Student: What chemical problem does this site on the Actinomycetes winged helix DNA-binding domain-containing protein pose for an 86-residue minibinder?

Target: MPVGPDDTGGLDPVVHPIARLSICALLASGAEWLDFAAVRDSTGLSDSALSKHARTLEDAGYLEVRKGAVGRRPRTWFRLTPTGLRRYTAHVAALRALTT

Starting binder: QKKKKKSRYAIIAAFVLADIALQDKKADSKDKKKIRDLKKKIRKKAGKIKNGEKYYEKAIKLLAGPINYEKIEKFLKDILKEAEKQ

Tutor: The mostly helical surface mixes nonpolar side chains with hydroxyls and charges, so a binder must cover greasy patches while leaving polar groups with partners. The binder's first helix runs across target I18, L21, L26 and V92, with polar contacts to S42 and T43 at one end and Y88 and T89 at the other. All structures and outcomes here are computed, with no experimental confirmation. Each variant is built on and compared with the incumbent, the best design so far.

Student: Should I worry that I20R with R43I might wreck binding?

Tutor: Yes, predicted binding is far worse. In the incumbent, binder I20 rests against target V92 and R96, while binder R43 touches target L26 and hydrogen-bonds to S29. The variant has no reliable placement, and neither replacement can be blamed alone.

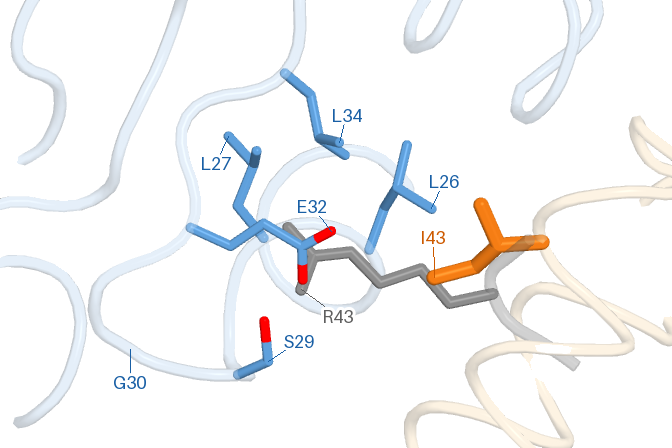
R43I is shown near target L26, S29 and E32, with the old side chain gray, the new one orange and target residues blue. The close-ups each come from a single predicted structure, whose polar contacts are dashed; some don't hold up in repeat predictions, and the text doesn't count them.

Student: Can G47H out-bind the incumbent?

Tutor: No, it is predicted to fall short. Glycine in the second helix grazes target D41 and S42, and histidine grazes only D41. Binder S7 and R8 lose their hydrogen bonds to the target backbone, and R8 leaves target L45, so the added bulk may displace the neighboring helix.

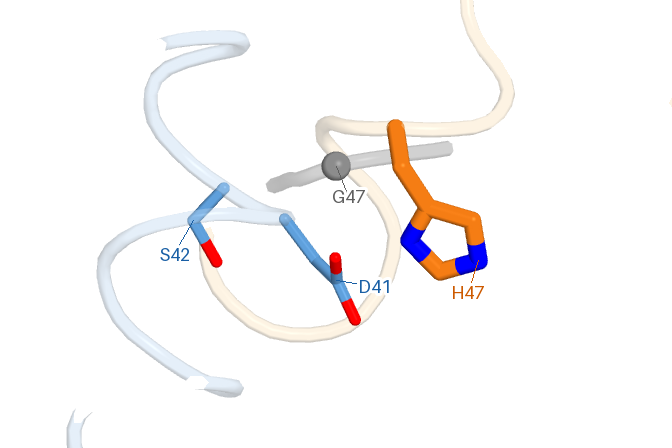
G47H is shown beside target D41 and S42.

Student: Which way does binding move with K5E and I20L?

Tutor: Sharply downward, in the prediction. Binder K5, in the first helix, has no steady target contact, whereas I20 meets target V92 and R96. No dependable pose emerges to separate the charge reversal from the change in shape.

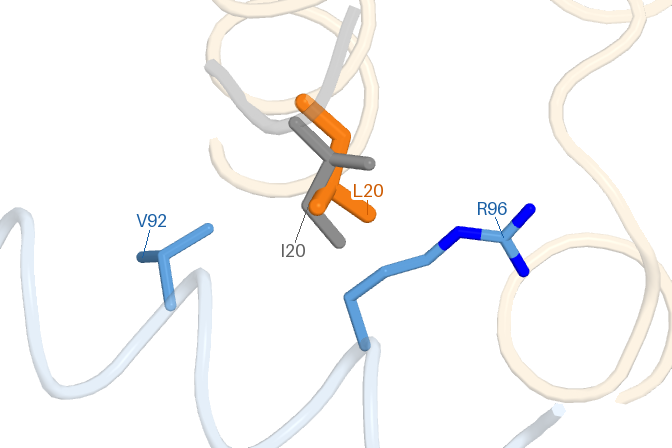
I20L is shown beside target V92 and R96.

Student: Does R8A bring stronger binding?

Tutor: No, predicted binding roughly matches the incumbent's, so the replacement is not kept. Arginine lies against target I18, S22, T43 and L45. Alanine gives up that packing but hydrogen-bonds to T43 backbone to backbone, which suggests that the long side chain is dispensable.

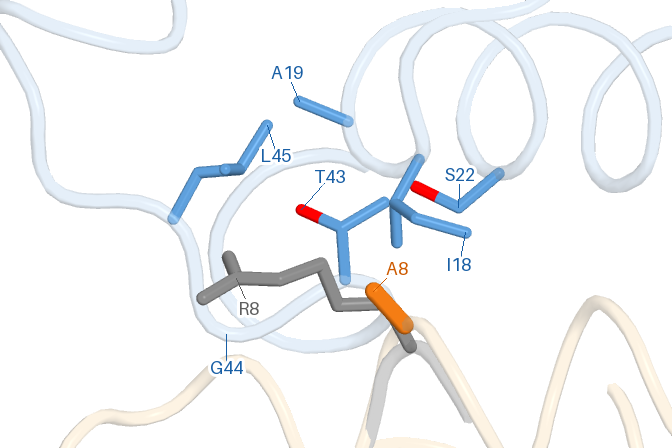
R8A is shown with target I18, S22, T43 and L45.

Student: Does D19Q make a better or a worse binder?

Tutor: A far worse one, as modelled. Binder D19, in the first helix, touches and hydrogen-bonds to target Y88, while the variant finds no convincing pose. A short, charged carboxylate may suit that tyrosine better than a longer, neutral amide.

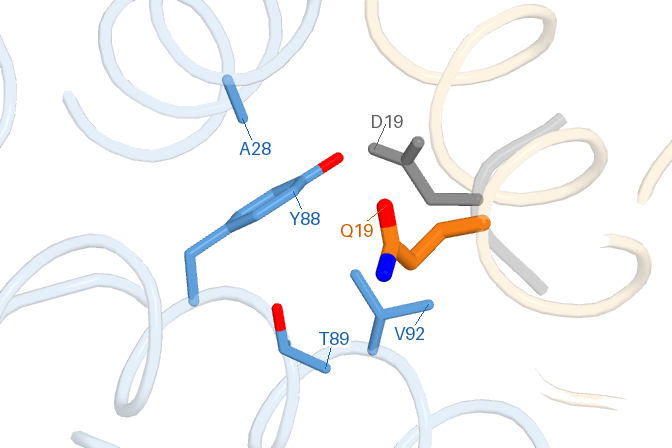
D19Q is shown near target Y88, T89 and V92.

Student: Is there reason to fear I20L on its own?

Tutor: Yes, binding is predicted to worsen, though less than with K5E alongside. Leucine still contacts target V92 and R96, so the contacts alone do not explain the loss. Isoleucine branches closer to the backbone and may fit that surface more snugly.

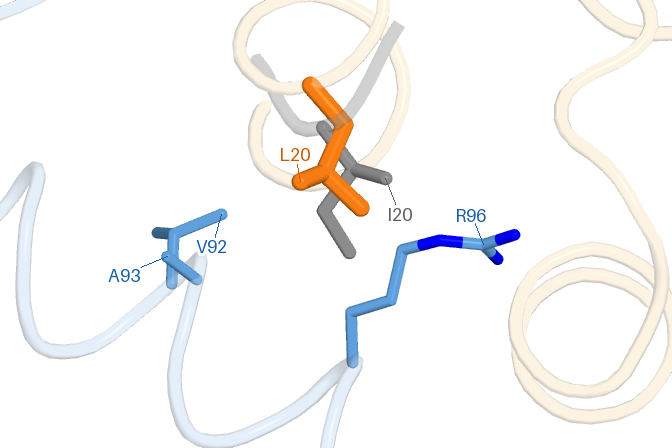
I20L is shown with target V92, A93 and R96.

Student: Can Q23Y with A46F beat the incumbent?

Tutor: No, it is predicted to fall far short. Binder Q23 hydrogen-bonds to the backbone of target T89, and binder A46, in the second helix, just brushes target S42. With both rings added there is no trustworthy pose. Crowding or a lost hydrogen bond is plausible, but the two effects cannot be separated.

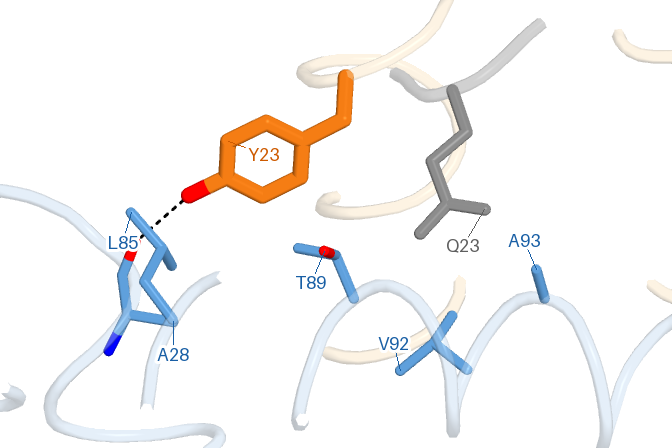
Q23Y is shown near target T89, V92 and A93.

Student: In which direction does S7H move binding?

Tutor: Steeply downward, by the prediction. This first-helix serine hydrogen-bonds to the backbone of target S42, and the histidine variant cannot be placed reliably. Its rigid ring may be unable to offer a suitable bond in that spot.

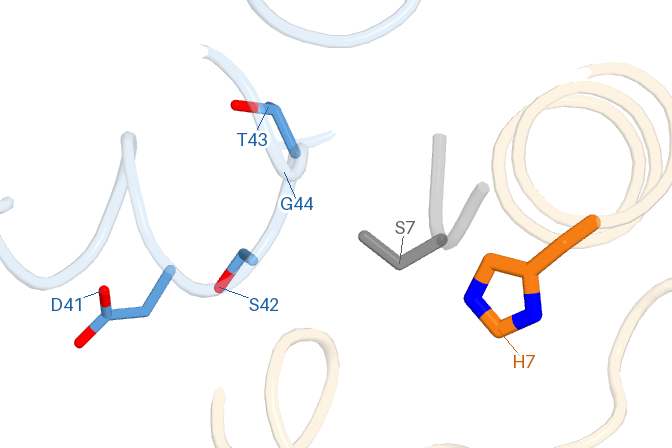
S7H is laid onto the earlier design's pose, beside target D41, S42, T43 and G44.

Student: Does D19W strengthen binding?

Tutor: No, predicted binding weakens greatly, with no credible pose. Tryptophan offers a broad ring but cannot accept a hydrogen bond from target Y88 as aspartate can. Since glutamine also fares badly, the position seems to favor small size, negative charge or both.

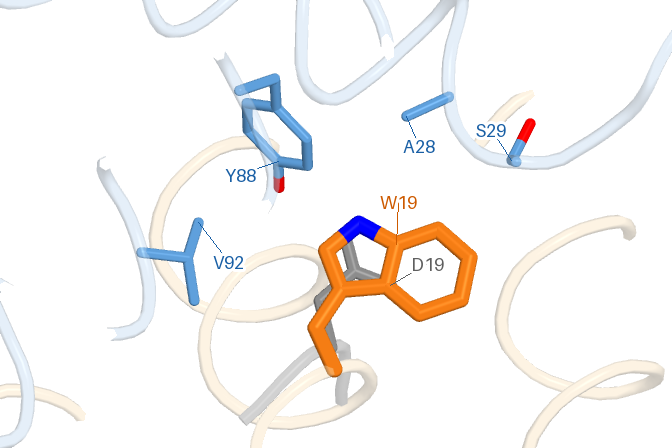
D19W is laid onto the earlier design's pose, near target A28, S29, Y88 and V92.

Student: Is the binder better or worse with A46I?

Tutor: Better, as predicted, and this variant becomes the incumbent. Isoleucine only skims target S42, as alanine does. Elsewhere, binder R43 gains contact with target G30, binder S7 loses its bond to target S42, and binder V16 leaves target V92. These mixed changes do not explain the gain, though the larger side chain may adjust how the binder's helices sit.

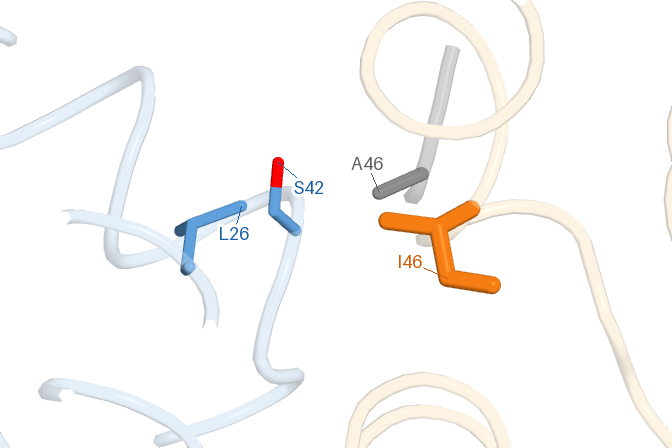
A46I is shown with target L26 and S42.

Student: Should I worry about Y9V?

Tutor: Yes, binding is expected to be far worse. Binder Y9 leans on target I18 from the first helix, and the variant has no reliable pose. Valine may be too short to cover that nonpolar side chain.

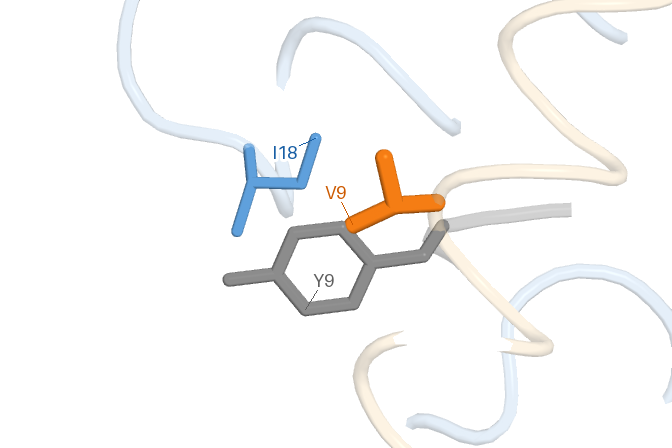
Y9V is shown beside target I18.

Student: Can R8A with I11V out-bind the incumbent?

Tutor: Yes, it is predicted to, and both replacements are carried forward with A46I. Alanine again sheds arginine's packing while bonding to the backbone of target T43. At binder position 11, isoleucine touches target S22, S42 and T43, whereas valine touches S22 and L26. Binder I46 also settles against target S42. Smaller side chains may allow a closer approach. R8A alone is neutral in the starting design, which hints at a role for I11V, but no variant isolates it.

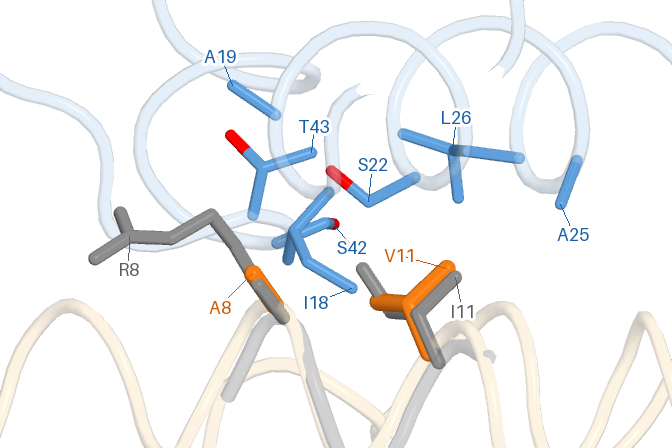
R8A and I11V are shown with target S22, L26, S42 and T43.

Student: Where does binding go with S7K?

Tutor: Upward, in the prediction, so S7K joins the incumbent. Serine by now only touches target T43. Lysine contacts T43 and G44 and hydrogen-bonds to the backbone of target D41, although binder I46 loses its packing against target S42. Unlike histidine's ring, a flexible chain ending in an amine can plausibly follow the surface to a backbone carbonyl.

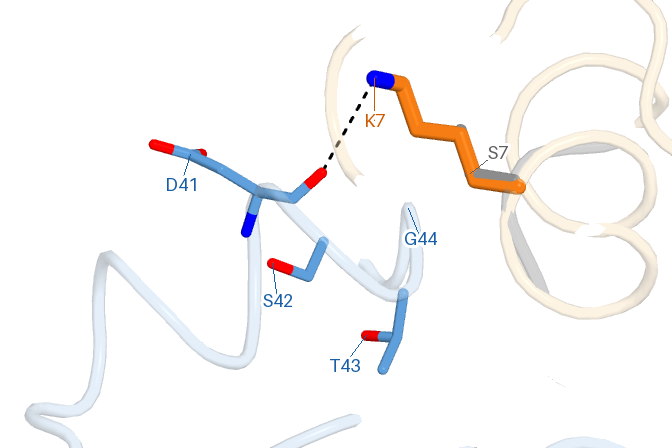
S7K is shown with target D41, S42, T43 and G44.

Student: Does I12F give stronger binding?

Tutor: No, modelled binding is far weaker. Binder I12, in the first helix, nestles among target I18, L21 and S22. Phenylalanine keeps the first two but loses S22, and binder V11 parts from target L26. The ring probably props the helix away from the surface.

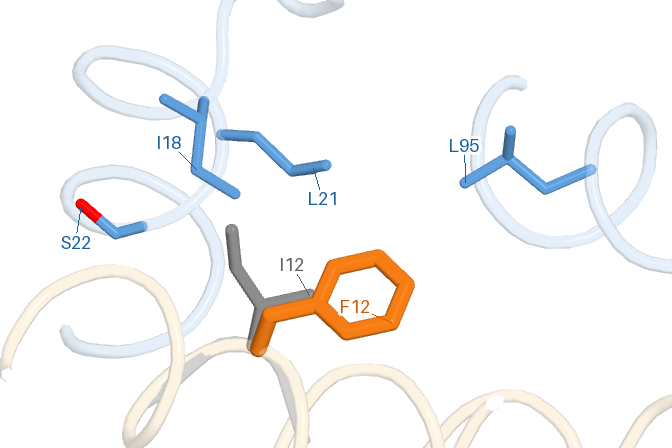
I12F is shown among target I18, L21, S22 and L95.

Student: Does R43M leave a better or a worse binder?

Tutor: A worse one, by the prediction. From the second helix, binder R43 now touches target S29, G30 and L34, hydrogen-bonds to S29 and forms a salt bridge with E32. Methionine reaches target L26 and L34, but this nonpolar contact apparently cannot repay the lost polar bonds.

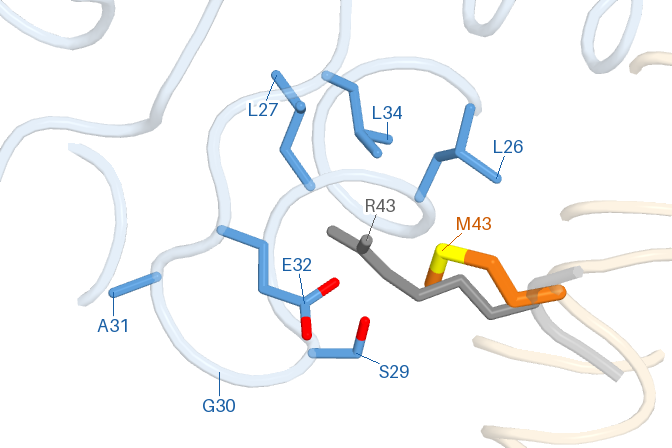
R43M is shown near target L26, S29, E32 and L34.

Student: Might I12M with I20E wreck binding?

Tutor: Yes, predicted binding is far worse, with no dependable pose. Both isoleucines cover largely nonpolar surface, binder I12 around target I18 and L21, and binder I20 at target V92 and R96. Glutamate could in principle pair with R96, but burying its charge beside V92 may be costly. Either replacement could be responsible.

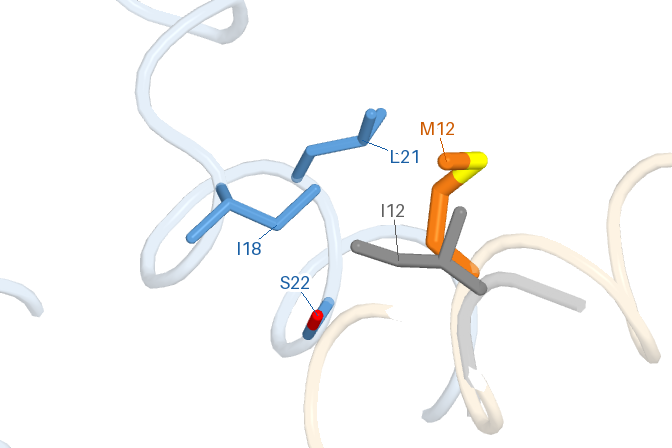
I12M is shown with target I18, L21 and S22.

Student: Can Q23N outdo the incumbent?

Tutor: No, it falls far short in the prediction. Binder Q23 hydrogen-bonds to the backbone of target T89 and now also lies against V92 and A93. The variant cannot be placed with confidence. Asparagine carries the same amide on a chain one carbon shorter, so reach seems to matter.

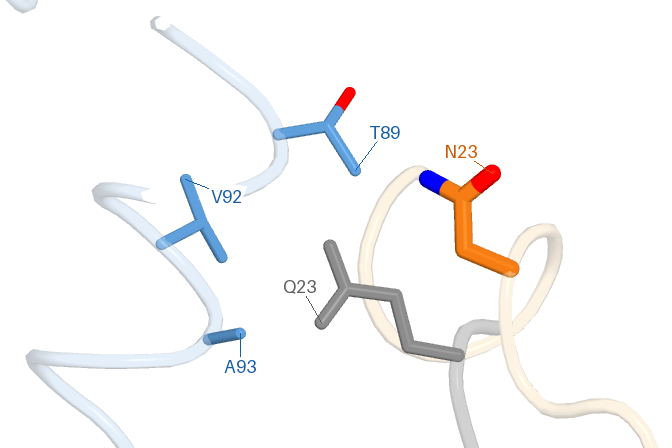
Q23N is shown beside target T89, V92 and A93.

Student: Which design is best overall?

Tutor: The one carrying S7K, R8A, I11V and A46I. It is predicted to bind far better than the start, and its modelled interface is confident.

Final binder: QKKKKKKAYAVIAAFVLADIALQDKKADSKDKKKIRDLKKKIRKKIGKIKNGEKYYEKAIKLLAGPINYEKIEKFLKDILKEAEKQ

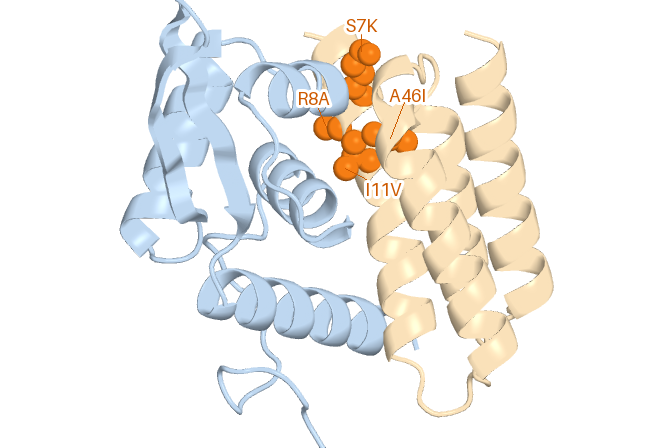
The whole final complex is shown with the target pale blue, the binder pale orange and the side chains that differ from the start as orange spheres.

Student: So what does this target want from a binder?

Tutor: The predictions favor a closely fitted nonpolar face on the first helix. Binder Y9 covers target I18, and the branched V11 and I12 fit the patch formed by target I18, L21, S22 and L26. Binder I20 suits target V92 and R96 better than leucine does. Binder F15 and V16 extend that face, while L63, G65 and I67 meet target R96, though no variant probes these positions.

Around this face, they favor polar groups with suitable reach: binder K7 for the backbone of target D41, D19 for target Y88, Q23 for the backbone of target T89, and R43 for target S29 and E32. Alanine suffices at binder position 8, and isoleucine is preferred to alanine at 46. The predictions argue against rings at binder positions 7, 12, 19 and 47, shortening Y9 or Q23, and removing the charge of D19 or R43.